# Mutations in a nanobody against the MrkH-like YcgR-like domain-containing protein

The target is the MrkH-like YcgR-like domain-containing protein of Klebsiella pneumoniae.

Target sequence: MTEGTIKTSKYEIIAIFREELRKRTEIEIFFNNTSIITQLTRVDFAEFHIQTHRKIPSGHKIRFLLHSDSGKIEFNAALTKHDNSGVDKGIRYAFSLPECLQVVQRRRDPRFRLRHEHDFLLPRPP

Starting nanobody, numbered sequentially along the chain: QVQLVESGGGLVQAGGSLRLSCAASGYTSSIMMMGWFRQAPGKEREGVAAMFAGDDDGLYADSVKGRFTISRDKGKNTVYLQMDSLKPEDTATYYCAALVGKPLGRSYLHWGQGTQVTVSS

This is the structural model for those sequences.
């Protein structure tokens, strides 16, 4: 089992989301007993955006999972707005930044042991 | 320990400009974000602009987009806020902040002492 870290700082959350936006990380969105996979398209001080052809329900928080290289990032967020700009590109949805998220570092396979042992193998200051 | 020193605040007429600077010193190797926040009397502190490690562009609050520009001096741990077309509602104490740590590890914000910006009509 991987251990989770709870993040409640707005600016840590933004930093994490901007890194995953830059990496084009897959984001899984759960609603109506199913899920879809897309990518973050925008992150700012108040909101993050995604785009999909699927209709996402409003009225309650939606559960999300970012499939980061370093582990899984779980959170819930409320839909604030949507529009159909670029009809052929689907619907653009904006969600409020979550108040917290859980970051679960995944267990490293042997090919990536150096990254976790990176904490071990980093040179200590003389 | 990180220390942040802000400068550049003052009194300016509406429509004028100011440039804030914030120099980080001490243990700066793990700065993930440097940015500017402001607080007016009776209001909550709000983000104004931020520059994140790995990004070439700044992030801005809607109220300042197109008027304020954040930049950094690569090779120095210094960020600047160019504030143009200032309005009386921009009056506030402006704080520099740095987010220090690792994205999936331990991190925390460090705050400067603040510098006053007052925009008169």
């Amino acid at each position: 089992m991987t251990e989770g870290t709870i993040k409640t700082s707005k600016y840590e959350i933004i930093a994490i989301f901007r890194e995953e936006l830059r990496k084009r990380t897959e984001i899984e969105i759960f609603f109506n007993n199913t899920s879809i996979i897309t990518q973050l398209t925008r992150v700012d001080f108040a909101e993050f955006h995604i785009q999909t052809h699927r209709k996402i329900p409003s009225g309650h928080k939606i559960r999300f999972l970012l499939h980061s290289d370093s582990g899984k990032i779980e959170f819930n967020a409320a839909l604030t707005k949507h529009d159909n700009s670029g009809v052929d590109k689907g619907i653009r949805y904006a969600f409020s930044l979550p108040e917290c998220l859980q970051v679960v570092q995944r267990r490293r396979d042997p090919r990536f042991r150096l990254r976790h042992e990176h904490d071990f193998l980093l040179p200590r200051p003389p | 320990q990180v220390q942040l020193v802000e400068s550049g605040g003052g009194l300016v007429q509406a429509g004028g400009s100011l440039r804030l600077s914030c120099a980080a010193s001490g243990y700066t190797s793990s700065i993930m974000m440097m940015g500017w926040f402001r607080q007016a009397p009776g209001k909550e502190r709000e983000g104004v602009a931020a520059m994140f490690a790995g990004d070439d562009d700044g992030l801005y609050a809607d109220s300042v987009k197109g008027r304020f520009t954040i930049s950094r001096d690569k090779g120095k741990n210094t960020v600047y806020l160019q504030m143009d077309s200032l309005k009386p509602e921009d009056t506030a104490t402006y704080y520099c902040a740095a987010l220090v740590g690792k994205p999936l590890g331990r991190s925390y914000l460090h705050w400067g002492q603040g510098t006053q910006v007052t925009v008169s009509s």

Every structure and outcome below is a computed prediction, not a laboratory measurement.

## Design 1: G105S

Under G105S, predicted affinity for the target holds steady. In the binder's CDR3, Gly105 makes a backbone hydrogen bond to target Lys7, whereas serine only grazes target Glu12. A new contact between binder Thr28 and target Leu121 may offset the loss. The starting nanobody remains the incumbent, the best design so far.

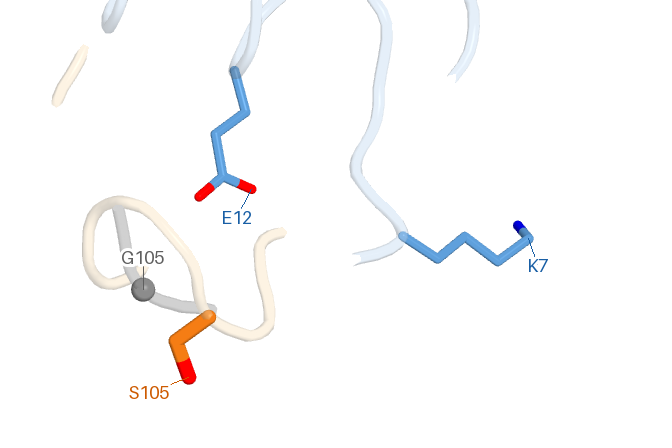
G105S near target Lys7 and Glu12, with the old side chain gray, the new one orange and target residues blue. These views use one predicted model apiece and draw its polar contacts as dashes; some don't hold up in repeat predictions, and the text doesn't count them.

## Design 2: L99R

Carrying L99R, the binder is predicted to be severely impaired in binding relative to the incumbent. Its CDR3 Leu99 rests against target Glu12, but with arginine no reliable pose emerges. Although opposite charges might be expected to pair, the longer, charged side chain may not fit here.

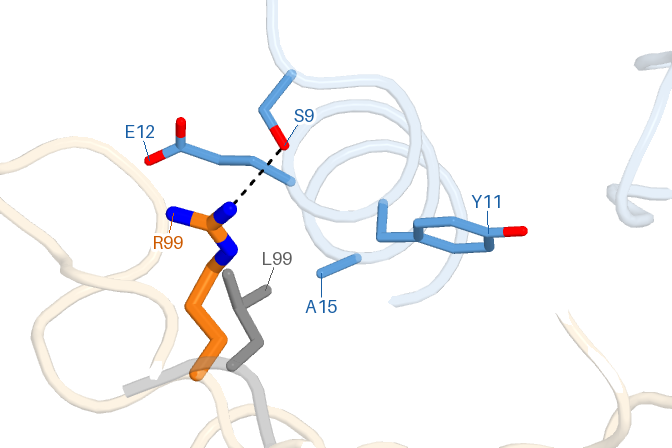
L99R beside target Ser9, Tyr11, Glu12 and Ala15.

## Design 3: R106L

Modelling suggests that R106L leaves the interface intact. Binder Arg106, in CDR3, only brushes target Lys7, and leucine finds no lasting partner, so this side chain probably contributes little. The incumbent stays.

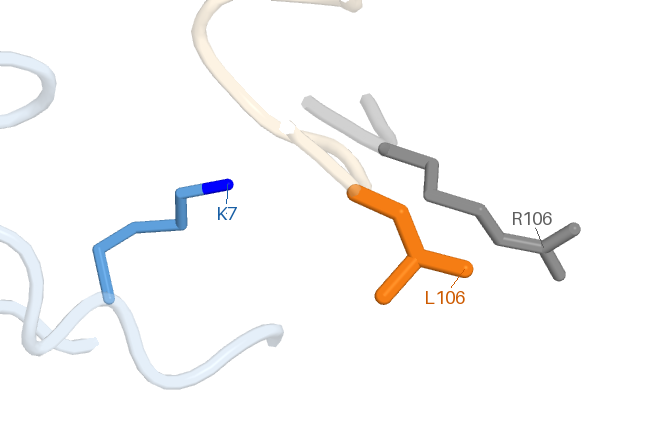
R106L near target Lys7.

## Design 4: R106K and S107T

R106K and S107T together yield a binder predicted to match the incumbent, and neither is kept. Binder Lys106 makes no stable contact, while Thr107, which retains serine's hydroxyl, preserves the hydrogen bond and packing with target Glu12. Binder Arg72 and Leu109 newly meet target Phe120 and Tyr11, respectively, without evident benefit.

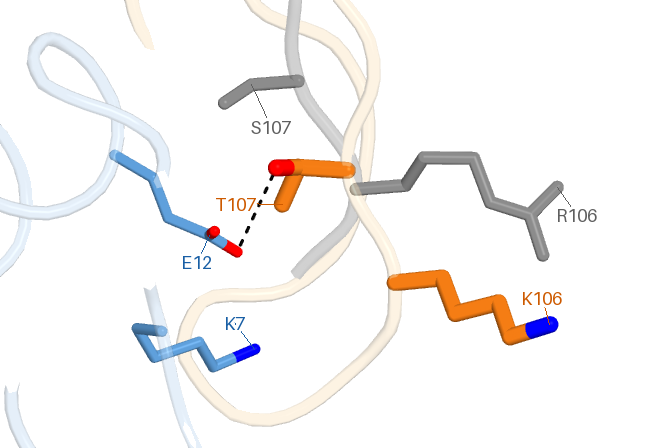
R106K and S107T beside target Lys7 and Glu12.

## Design 5: L99P and G105L

The variant with L99P and G105L shows reduced predicted binding. Binder Pro99 loses leucine's contact with target Glu12, and Leu105 exchanges the hydrogen bond to target Lys7 for packing against target Ile16. The pose shifts, and binder Leu109 reaches target Tyr11. Adding proline and removing glycine both restrict the backbone, so either could distort CDR3.

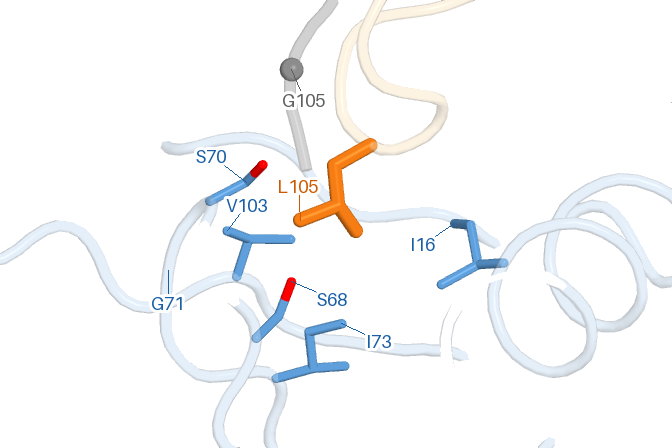
G105L near target Ile16, Ser70, Ile73 and Val103, with the old binder laid onto the new pose.

## Design 6: S107N

Under S107N, computed affinity is essentially unchanged. Like serine, binder Asn107 lies against target Glu12 and hydrogen-bonds to it, suggesting that the carboxylate accepts an amide donor as readily as a hydroxyl. The mutation is not retained.

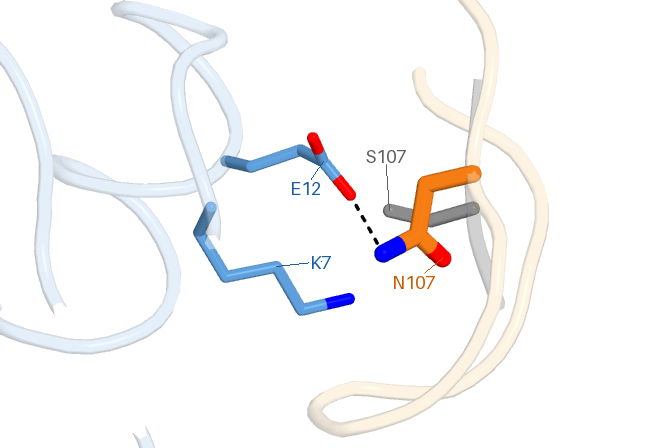
S107N beside target Lys7 and Glu12.

## Design 7: G54H

Carrying G54H, the binder is expected to bind about as well as the incumbent. Its CDR2 Gly54 scarcely reaches target Arg22, whereas histidine lies against target Arg22 and His118 and hydrogen-bonds to target Glu19. The added contacts do not explain the flat outcome, and glycine stays.

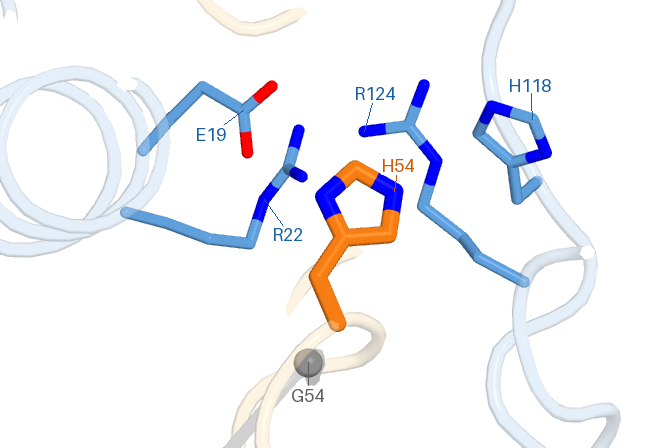
G54H among target Glu19, Arg22, His118 and Arg124.

## Design 8: A53S and L104F

Modelling indicates that A53S with L104F leaves the interface about as strong as before. In CDR2, Ser53 loses alanine's backbone hydrogen bond to target Arg22. In CDR3, Phe104 loses leucine's backbone hydrogen bond to target Gln105 but spreads beyond target Ser70 and Val103 onto Ser68, Gly71, Ile73 and Gln105. Broader packing may balance the lost bonds. The starting nanobody is still the incumbent.

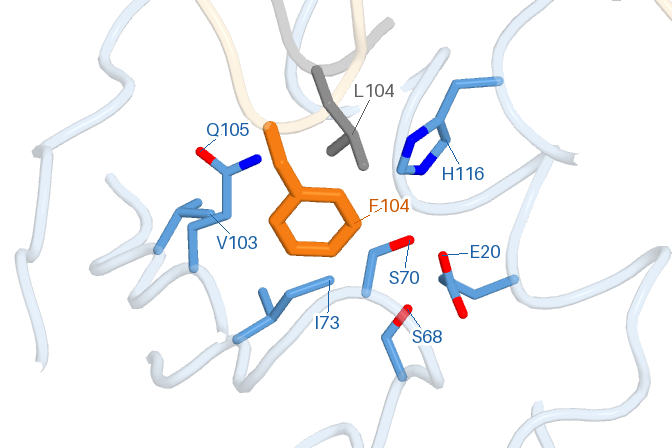
L104F among target Ser68, Ser70, Ile73, Val103 and Gln105.

## Design 9: P103L and L104F

P103L and L104F, applied to the incumbent, yield a binder predicted to be tighter. Binder Pro103 only skims target Lys7 and Ile16, but leucine settles against Ala15, Ile16 and Glu19 on a target helix. Binder Phe104 covers target Ile16, Ser70, Ile73 and Val103, and binder Leu109 gains target Tyr11.

The two new side chains plausibly bury a largely nonpolar patch spanning helix and strands, although neither is tested alone. Both are carried forward in the new incumbent.

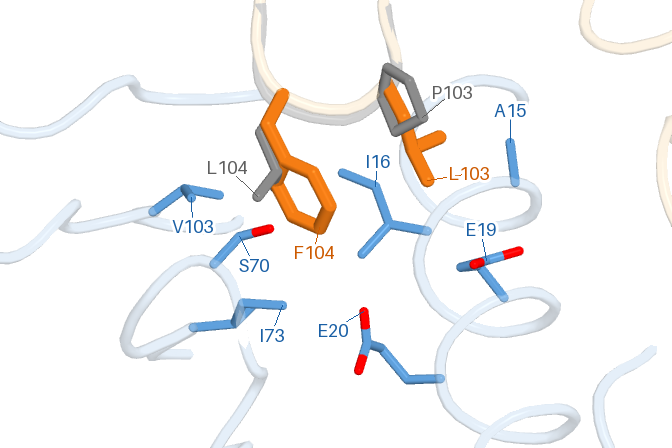
P103L and L104F beside target Ala15, Ile16, Glu19, Ile73 and Val103.

## Design 10: L59I and K102Q

The variant with L59I and K102Q shows improved predicted binding and becomes the incumbent. In CDR2, Ile59 keeps leucine's contacts with target Asp44 and Phe45 and restores one with target Arg18 that the starting nanobody makes. In CDR3, Gln102 is as marginal a partner for target Lys7 as lysine is. Better packing or less repulsion between lysines could explain the gain, but the two cannot be separated.

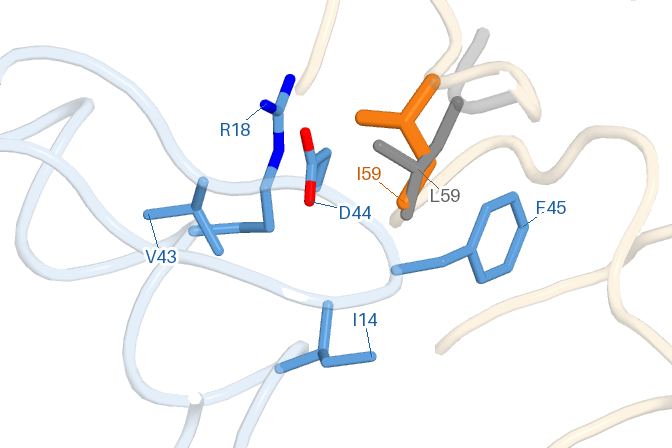
L59I beside target Arg18, Asp44 and Phe45.

## Design 11: G54Q and L103F

Under G54Q and L103F, predicted affinity goes down. The incumbent's Gly54 makes a backbone hydrogen bond to target Arg22, which glutamine replaces with packing against target Arg22 and His118. Binder Phe103 keeps target Ile16 and Glu19 but loses Ala15, while binder Phe104 leaves target Ile16 and gains Gln105. Binder Thr28 picks up target Leu121. The lost bond or crowding between adjacent rings could be responsible, and neither mutation is kept.

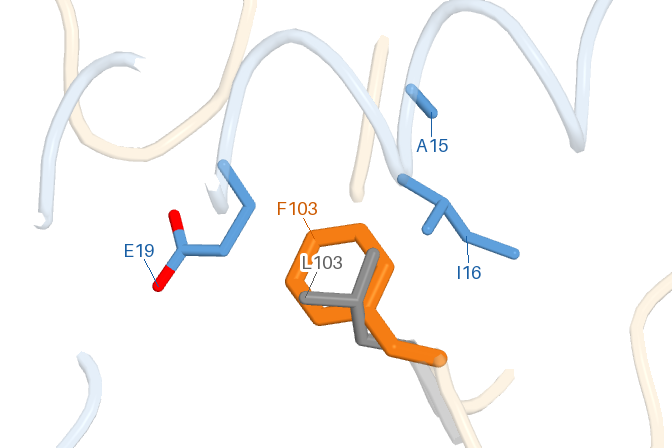
L103F near target Ala15, Ile16 and Glu19, with the old binder laid onto the new pose.

## Design 12: M32L

Carrying M32L, the binder improves on the incumbent in predicted binding and replaces it. Its CDR1 Met32 has no consistent target contact, and leucine only grazes target Leu114. The contacts do not account for the gain, though an effect on loop shape is possible.

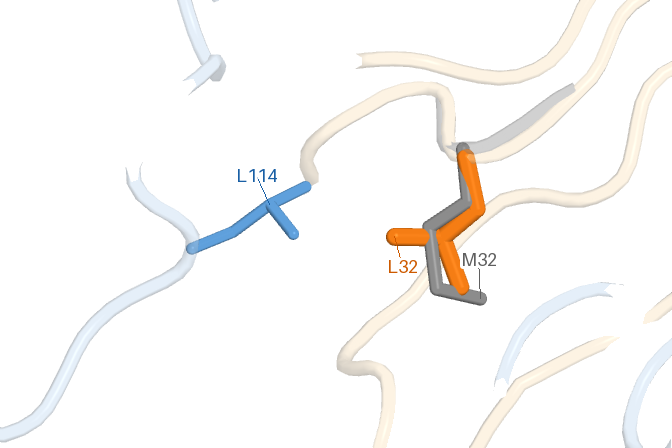
M32L near target Leu114, with the old binder laid onto the new pose.

## Design 13: G54V and L103F

Modelling suggests that G54V with L103F greatly weakens the interface. The incumbent's Gly54 now makes a backbone hydrogen bond to target Asp119, whereas valine instead presses against target Glu19 and Arg22. Binder Asp55 loses its salt bridge to that arginine, and binder Phe103 lacks leucine's contact with target Ile16. Binder Ser30 gains target Glu117. Branched valine may disturb CDR2, but either mutation could contribute, and both are dropped.

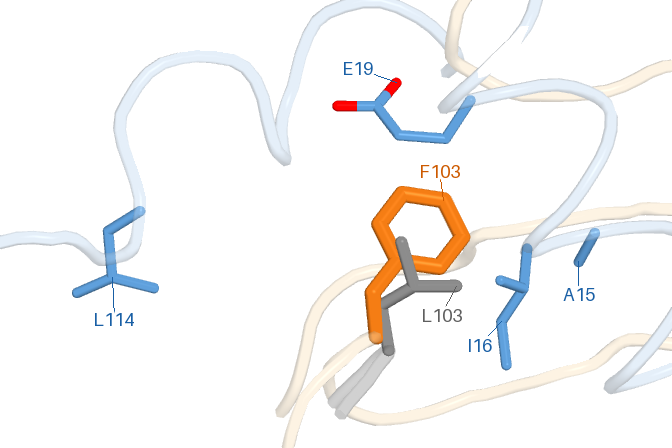
L103F beside target Ala15, Ile16, Glu19 and Leu114.

## Design 14: F52M

F52M, applied to the incumbent, yields a binder predicted to be looser. In CDR2, Phe52 lies across target Ile14, Ala15 and Arg18. Methionine loses Ile14, the pose shifts, and the salt bridge from binder Asp55 to target Arg22 breaks. The rigid ring, which is retained, probably helps seat the loop on the helix.

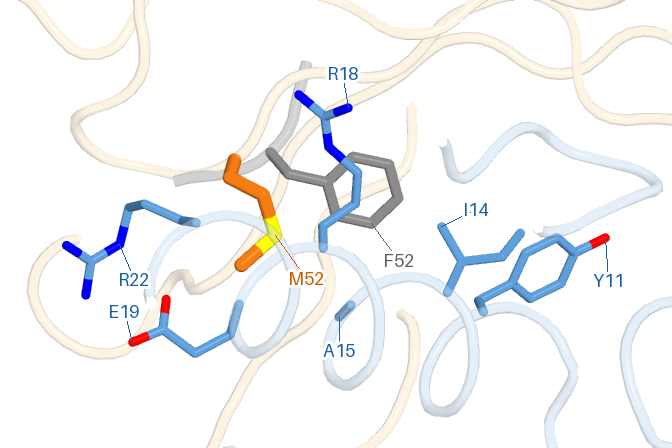
F52M beside target Ile14, Ala15, Arg18 and Arg22.

## Design 15: T28M

The T28M variant shows unchanged predicted binding. In CDR1, Thr28 hardly reaches target Pro123, while the longer methionine rests against it. This loop contact apparently adds little, and the incumbent stands.

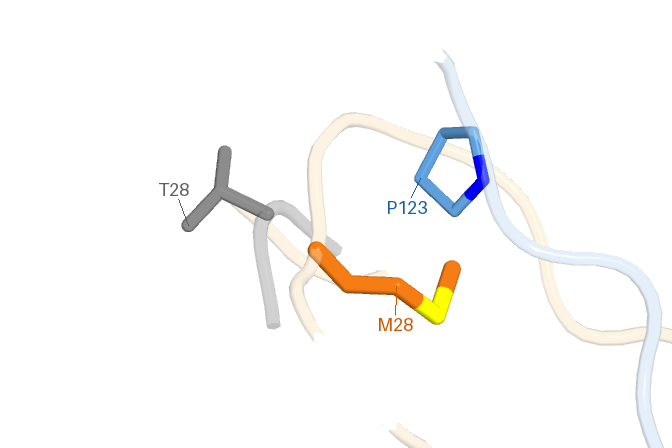
T28M beside target Pro123.

## The combination of M32L, L59I, K102Q, P103L and L104F

The best design overall is design 12, which carries these five mutations. It is predicted to bind far better than the starting nanobody, and its interface is modelled with confidence.

Final sequence: QVQLVESGGGLVQAGGSLRLSCAASGYTSSILMMGWFRQAPGKEREGVAAMFAGDDDGIYADSVKGRFTISRDKGKNTVYLQMDSLKPEDTATYYCAALVGQLFGRSYLHWGQGTQVTVSS

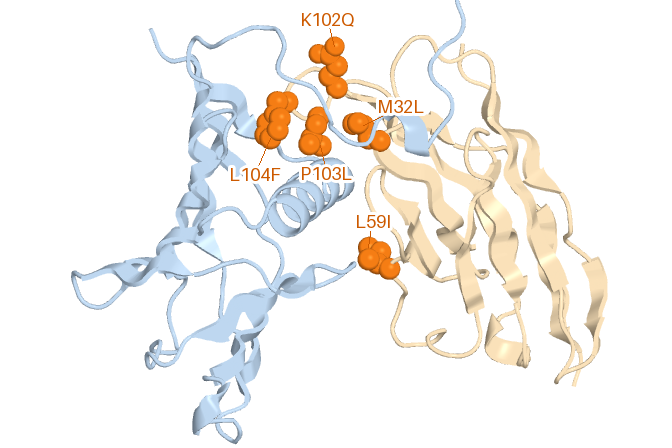
The final complex, with the target pale blue, the binder pale orange and side chains that differ from the start as orange spheres.

## What the target wants from a binder

The predictions favor nonpolar packing along the target helix from Tyr11 to Arg22. Binder Met33, Phe37 and Leu109 meet target Tyr11, and an aromatic ring at binder position 52 covers target Ile14, Ala15 and Arg18. Binder Leu103 and Phe104, favored as a pair, share target Ile16, with the ring extending to target Ile73, Val103 and Phe112. Binder Ile59, favored together with Gln102, rests on target Arg18, Asp44 and Phe45. Leucine is preferred to methionine at binder position 32 for reasons that remain unclear.

Polar contacts complement this packing. An acidic side chain at binder position 55 pairs with target Arg18 and Arg22, while serine, threonine or asparagine at binder position 107 can hydrogen-bond to target Glu12. In the final model, binder Arg72 also forms a salt bridge with target Asp119, and binder Ile31, Met34, Ala53 and Asn77 gather around target Phe120.

The predictions disfavor arginine at binder position 99, methionine at 52, L99P combined with G105L, and L103F combined with G54Q or G54V. Extra contacts alone, as with G54H or T28M, do not ensure tighter predicted binding.